Mutating a minibinder against a DUF1876 protein

The starting design is a 93-residue minibinder that lays its first helix along a helix of its target, a DUF1876 domain-containing protein from Actinomycetes.

Target sequence: MHQDKDWQLTVHISEQDRYTEAEAKLSTPNGTLTGRGVARRNPRDADVPSIGDELAVSRALSELSHGLLDAAAREISQIEHRKVRLTH

Starting design: MKRKRKRIISFSISLSIDLDVDDDSKAVEELYVAVRILEFLVELFVKFEREYGEDDDEDFDNWYELGQMKKKYKEAERLYKKVKKILKELKKS

Computed backbone of the complex, before any changes:
Amino acid sequence: MHQDKDWQLTVHISEQDRYTEAEAKLSTPNGTLTGRGVARRNPRDADVPSIGDELAVSRALSELSHGLLDAAAREISQIEHRKVRLTH
Amino acid sequence: MKRKRKRIISFSISLSIDLDVDDDSKAVEELYVAVRILEFLVELFVKFEREYGEDDDEDFDNWYELGQMKKKYKEAERLYKKVKKILKELKKS
Repeated sequence: MHQDKDWQLTVHISEQDRYTEAEAKLSTPNGTLTGRGVARRNPRDADVPSIGDELAVSRALSELSHGLLDAAAREISQIEHRKVRLTH
Repeated sequence: MKRKRKRIISFSISLSIDLDVDDDSKAVEELYVAVRILEFLVELFVKFEREYGEDDDEDFDNWYELGQMKKKYKEAERLYKKVKKILKELKKS
């Protein structure tokens, strides 16, 4: 039996001065995961607001993906331990 | 700040899973989403490299982050494939 699931990832962006903060939230079967990212522009570089936003979002998503991988690794470990018990 | 302060980016990921073992399907879903997110991040950092490459002083930190993202993407793909093999073996037993 196949089951299609949609996962929604939302990112909120806050720009203040030369900093962009981003927070990514993802609802998973195991709960809500979050990631935060901050980006600052080099004062000597041209000011391009979309680049700062994208970099902050990328860092938030990177942290979120680390949380997903950690959660999955723990579930894989539990599955492997259960297999050992069942075959013993 | 003189600009809009809030932006929302939404991802919609569809995942088809055979429901043999509840814990196994959760791990597959998490790994699939992680792979999709990391794939998006690699594409985004490639855009950063292109845009900063046009600007002078694209620094070593941005190149370092792109390298780190590519490594994480490859690791996530390996874990995804590994989990699929484990679930396939469990389904046979």

Binder V33, A34, I37, F40 and L41 cover a stripe formed by target L61, L68 and L69. The binder's third helix lies alongside, and its strand touches target H12. All structures and outcomes here come from computation, not from measurements of binding.

Each mutant is compared with the reference, initially the starting design, and its mutations are kept only if it becomes the new reference. Residues belong to the binder unless marked as the target's.

Is the K26R, I37F, E51S mutant better than the reference, worse, or tied?

Result: Predicted to be worse. In the reference, I37 rests on target L61, K26 grazes target P29, N30 and E75, and E51 lies near the like-charged target E54. The mutant cannot be placed reliably, so its contacts offer no explanation, though a phenylalanine at 37 may crowd the stripe.

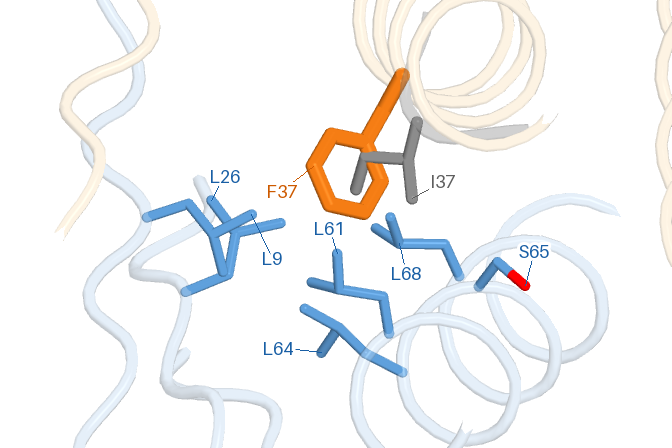
I37F laid onto the earlier pose near target L61, L64 and L68, with the old side chain gray, the new one orange and target residues blue. Dashes in these pictures mark polar contacts in a single prediction; the description keeps to bonds found in a majority of the models.

Do F11L, E30F and L41V reduce the binder's affinity?

Result: No, they are predicted to raise it, and this mutant becomes the reference. E30 makes hydrogen bonds but holds a charge against target W7, L68 and A71, near the acidic target E75. F30 packs against all of these and target A72, plausibly a better match for a largely nonpolar patch. L11 pairs its backbone with target L9, while the smaller V41 keeps target S58 and L61 but loses S62. No single mutation can be credited.

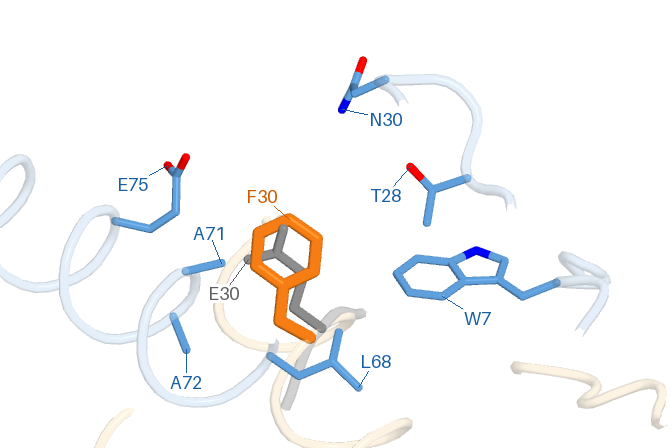
E30F among target W7, L68, A71, A72 and E75.

Should the D23E, E29D, E58I mutant be considered a downgrade?

Result: No, it is modelled as a lateral move, and the reference stays. The shorter D29 keeps the salt bridge to target K5 and the contact with target W7. I58 reaches target I51, and position 23 has no lasting contact with either side chain.

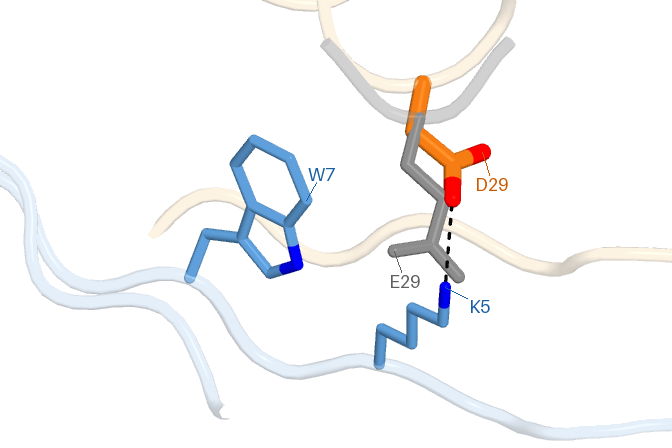
E29D beside target K5 and W7.

How does the K26R, K72D mutant compare with the reference?

Result: It is expected to outperform the reference, and replaces it. R26 keeps the lysine's contact with target E75 and adds target P29. D72 trades a hydrogen bond to target S62 for a salt bridge to target R59, and L19 gains backbone pairing with target Q3. The broader arginine, the new charge pair or both may contribute.

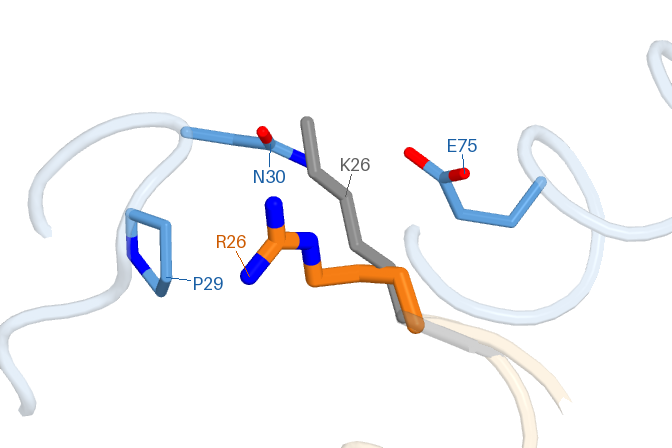
K26R near target P29, N30 and E75.

Are L31F, I37E and I86D likely to harm binding?

Result: Yes, the predicted harm is large, and no dependable pose emerges. In the reference, L31 touches target A72, I37 sits against target L61 and L64, and I86 skims target L69 and I76. Burying a carboxylate among leucines is costly, which makes I37E a suspect, although the other mutations may share the blame.

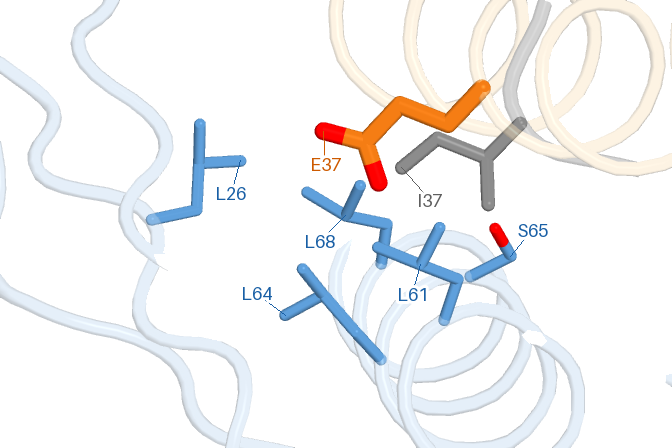
I37E facing target L61, L64 and L68.

What do R7D and K47V mean for target engagement?

Result: Weaker engagement is predicted. R7 holds target E15 through both backbone pairing and a salt bridge, whereas D7 only brushes target I13. V47 gives up the lysine's salt bridge to target E54, and I13 loses its pairing with target L9. Removing positive partners for these glutamates probably contributes.

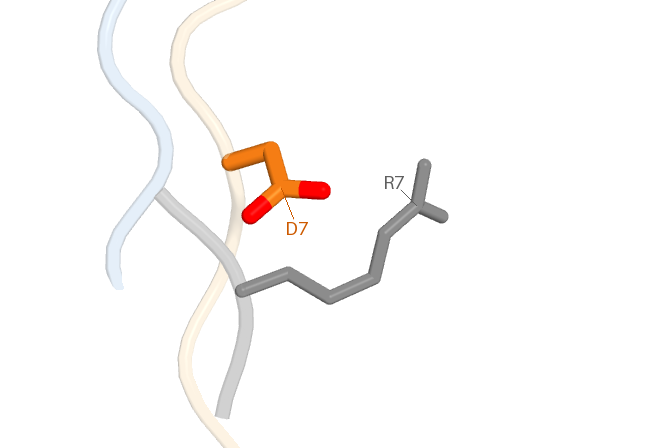
R7D, with the old binder laid onto the new pose.

Which label fits the R26K, E29D mutant: better, worse or tie?

Result: Worse, by prediction. K26 keeps target E75 but loses target P29. D29 retains the salt bridge to target K5 without the hydrogen bond to target W7, and the strand loses pairing with target I13 and E15. Since E29D appears in an earlier tie, losing the arginine may matter more, but the backgrounds differ.

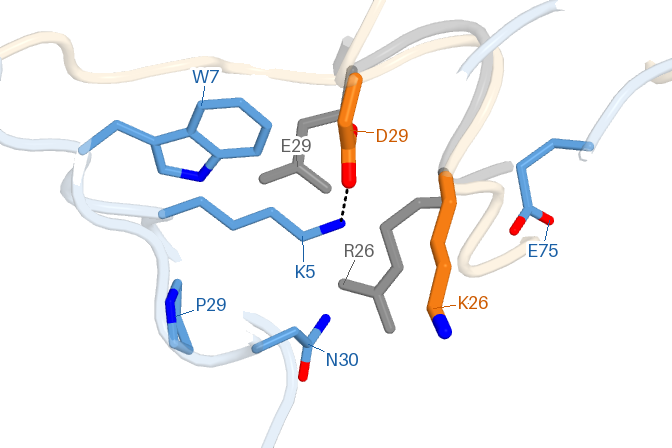
E29D and R26K with target K5, W7, P29, N30 and E75.

Do A27Y and D72Y lower affinity for the target?

Result: Yes, predicted affinity falls sharply. A27 fits against target A72 and I76; Y27 also reaches target E75 and I79, while R26 loses its contact with target E75. Y72 forfeits the salt bridge to target R59 and scarcely meets target S62. Extra bulk at a close approach and a missing charge pair are both plausible causes.

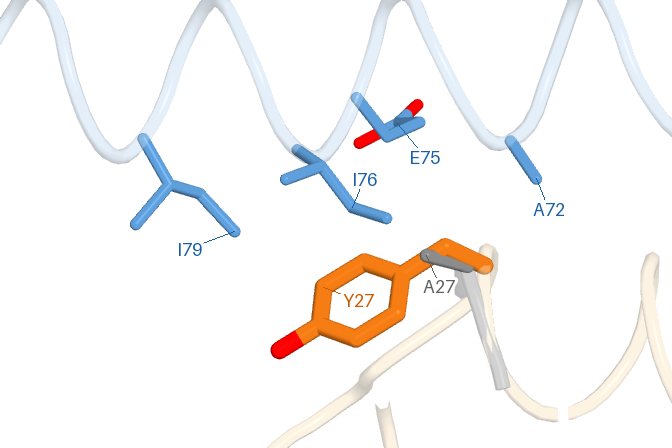
A27Y against target A72, E75, I76 and I79.

Is the L11M, D20F mutant a step down from the reference?

Result: No, it is computed to be about level, and is not kept. M11 preserves backbone pairing with target V11 and adds packing there, while F20 settles against target H2. Lost contacts elsewhere, including F48 with target L55, may offset these additions.

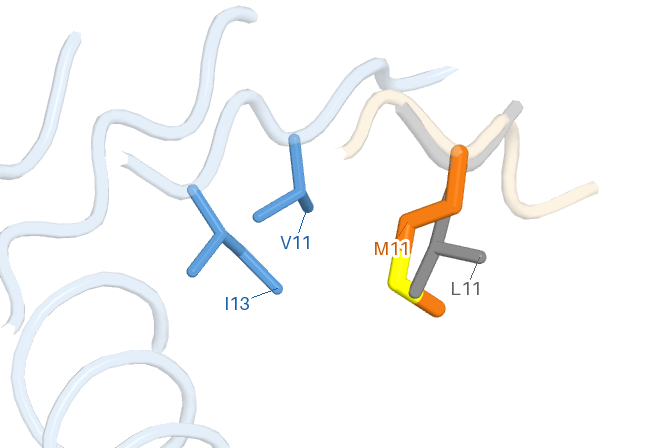
L11M beside target V11 and I13.

How does the binder fare with L31Y and F40K?

Result: It is expected to fall far below the reference. L31 and F40 originally touch target A72 and L61, respectively, but the mutant's placement is too uncertain to read contacts from. This and the earlier L31F mutant both combine an aromatic at 31 with a new charge facing target L61, so crowding and charge burial cannot be told apart.

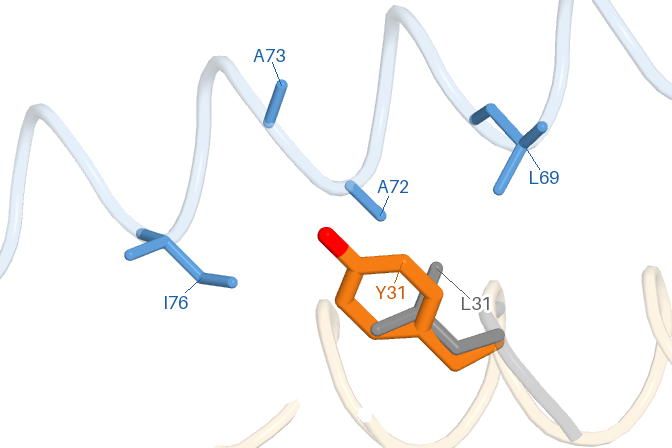
L31Y near target L69, A72, A73 and I76.

Would R5N and L19A be harmful to binding?

Result: Yes, they are predicted to be harmful. L19 pairs with target Q3 and leans on target K5, whereas A19 pairs with target M1 in a shifted pose. N5 takes over pairing with target E15, and R7 moves to target I13. The strand appears to slip along its partner, perhaps because the leucine helps fix its alignment.

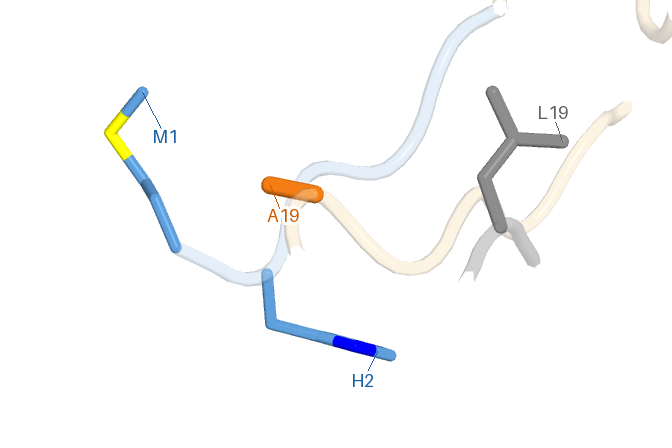
L19A near target M1 and H2, with the old binder laid onto the new pose.

What happens to engagement with L38F and E65P?

Result: Modelled engagement weakens. L38 touches target S65, and the larger F38 spreads to target S62 and H66 as the pose moves and the strand pairing changes. P65 loses the salt bridge to target R59, and proline may also disturb the third helix.

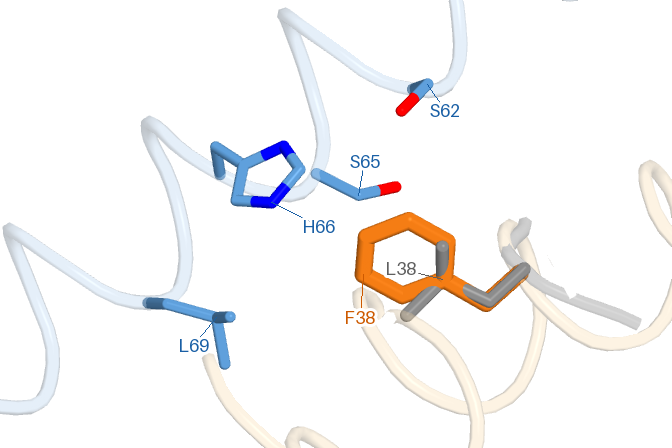
L38F among target S62, S65, H66 and L69.

Does the E29S, E75Q mutant rate as better, worse or a tie?

Result: It is computed to be worse. S29 still touches target W7 but no longer hydrogen-bonds to it, and the salt bridge to target K5 becomes a hydrogen bond. Pairing with target M1 and Q3 also disappears. Binder E75 has only a glancing contact with target H66 to lose, so position 29 seems the likelier cause.

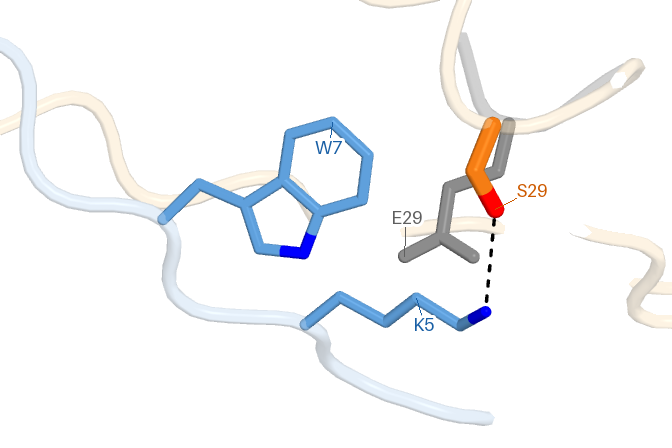
E29S beside target K5 and W7.

Is affinity reduced by L44F and F45H?

Result: No, predicted affinity is about unchanged, and the reference stands. F44 lies against target E54, L55 and S58, a surface the leucine hardly reaches, and H45 replaces packing on target S58 with a hydrogen bond. However, F48 loses target E54 and L55, so one ring may simply take over from another.

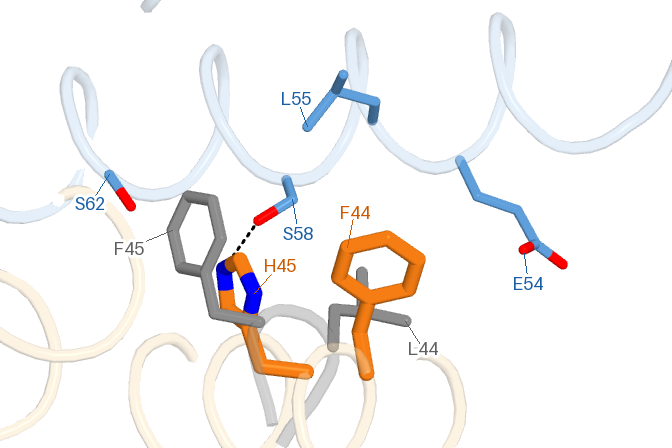
L44F and F45H with target E54, L55, S58 and S62.

Does the S12T, D18K mutant count as a downgrade?

Result: No, it is a predicted upgrade and becomes the reference. D18 sits near the like-charged target D4, whereas K18 forms a salt bridge with it and touches target H2. T12 packs against target Q8 in place of a hydrogen bond. Turning repulsion into attraction is a plausible reason, though threonine's preference for strands may also help.

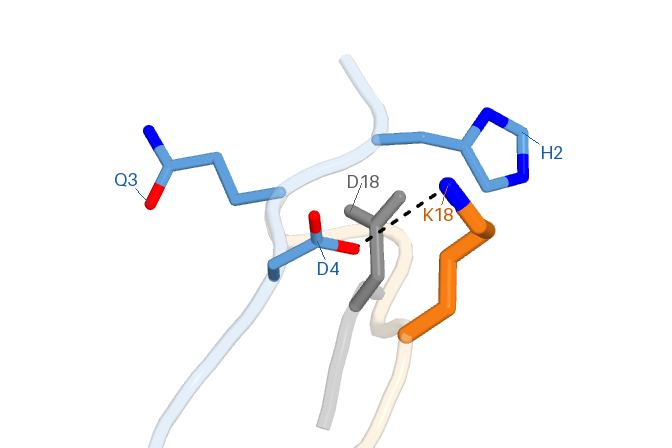
D18K beside target H2, Q3 and D4.

How does the I9P, E89K mutant measure up to the reference?

Result: It is expected to underperform by a wide margin. I9 pairs with and packs against target I13, but P9 hardly reaches it. The pose shifts, and pairing with target V11 and E15 is lost too. Proline lacks the backbone NH that strand pairing uses, making it the likelier cause, since neither residue at 89 makes a stable contact.

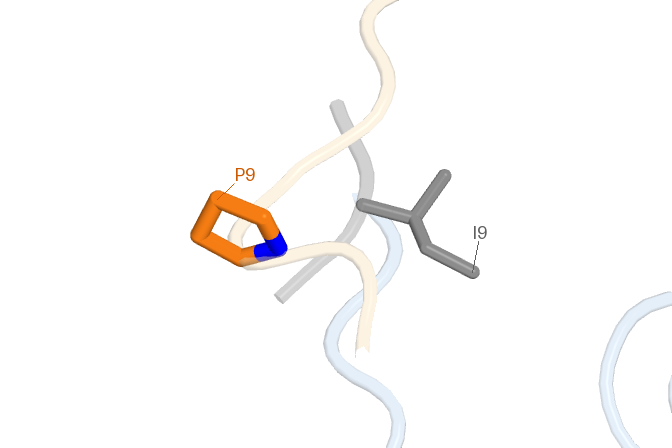
I9P, with the old binder laid onto the new pose.

Is binding likely to suffer from D22W, F30Q and Q68Y?

Result: Yes, it is predicted to suffer greatly. Q30 keeps target L68 and hydrogen-bonds to target E75, but abandons the ring's contacts with target W7, T28, P29, A71 and A72. W22 loses a hydrogen bond to the backbone of target M1, while position 68 stays marginal to target R59. This fits a need for nonpolar bulk at 30 without isolating it.

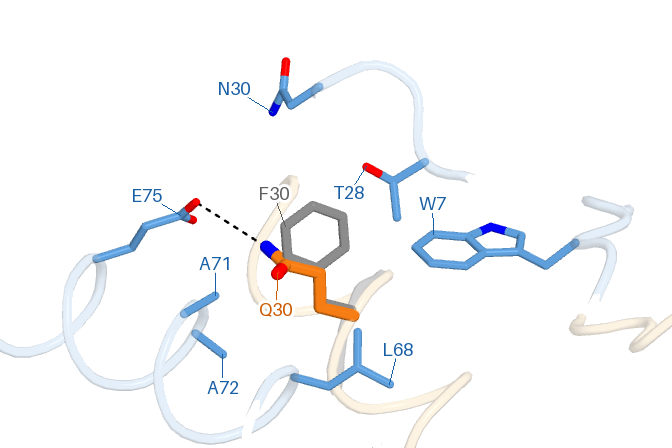
F30Q among target W7, T28, L68, A71, A72 and E75.

What is the consequence of R7S and L11F for engagement?

Result: Engagement is expected to weaken. S7 loses both the salt bridge and the backbone pairing with target E15. The strand slides, so F11 pairs with target I13 instead of V11, and I9 with target E15. As in the R7D mutant, losing the arginine may remove an anchor, though the larger ring could also promote the shift.

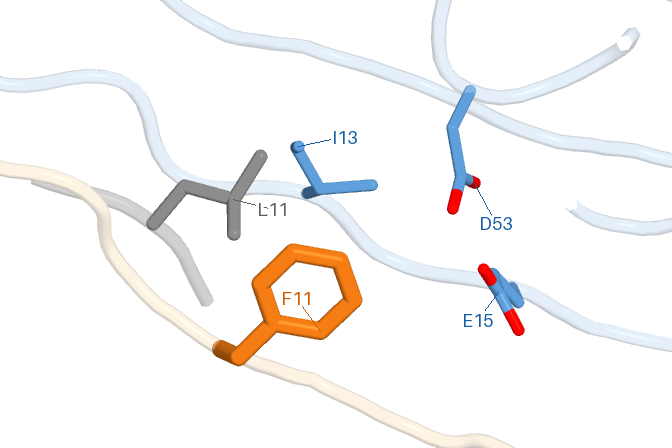
L11F near target I13, E15 and D53, with the old binder laid onto the new pose.

Is the I13T, L79F mutant better, worse or tied?

Result: Far worse, by prediction. T13 keeps the backbone pairing and packing with target L9, and F79 extends from target H66 to target S65 and L69. Packing is lost elsewhere along the strand, at I9, I17 and D20, but the contacts do not readily explain so large a drop.

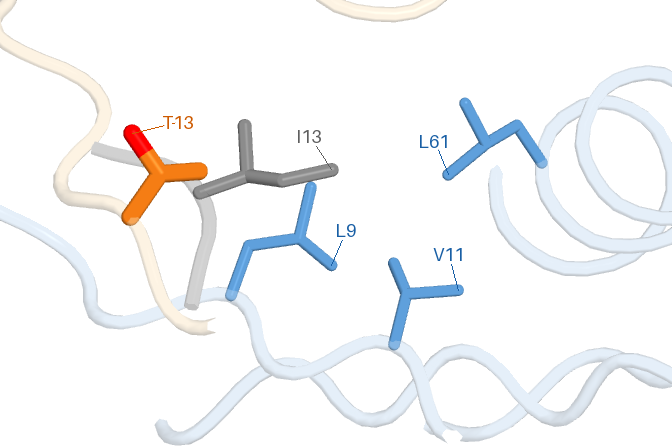
I13T near target L9, V11 and L61.

The best design overall carries F11L, S12T, D18K, K26R, E30F, L41V and K72D. It is predicted to be far better than the start, with a confidently modelled interface.

Final design: MKRKRKRIISLTISLSIKLDVDDDSRAVEFLYVAVRILEFVVELFVKFEREYGEDDDEDFDNWYELGQMKKDYKEAERLYKKVKKILKELKKS

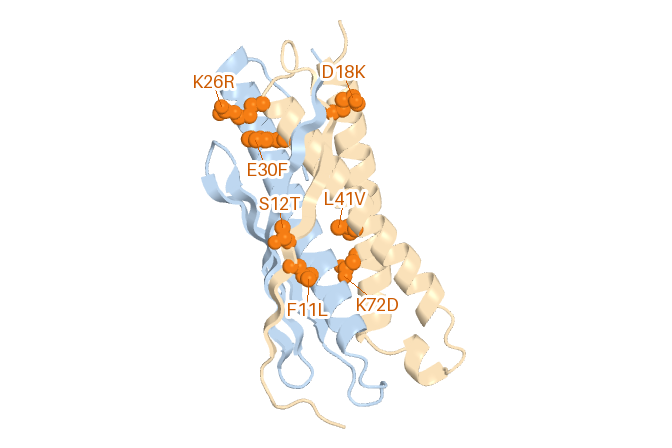
The final complex, with the target pale blue, the binder pale orange and side chains that differ from the start as orange spheres.

The predictions favor a binder that pairs a strand with the target's stretch from M1 to E15 while covering the neighboring helix. Along the strand, they favor aliphatic side chains at 9, 11, 13 and 19, with positive charges at 7 and 18 facing target E15 and D4. On the first helix, they favor phenylalanine at 30, a small residue at 27, leucines at 31 and 38, and nonpolar residues at 37, 40 and 41 over target L61. Around this core, they favor arginine at 26, an acid at 29 for target K5, and acids at 65 and 72 for target R59.

Because the mutations come in groups, these preferences remain inferences. The predictions argue against proline in the paired strand or third helix, charges facing the leucine stripe, aromatic bulk at 27, 31 or 38, and giving up the salt bridges around the edge.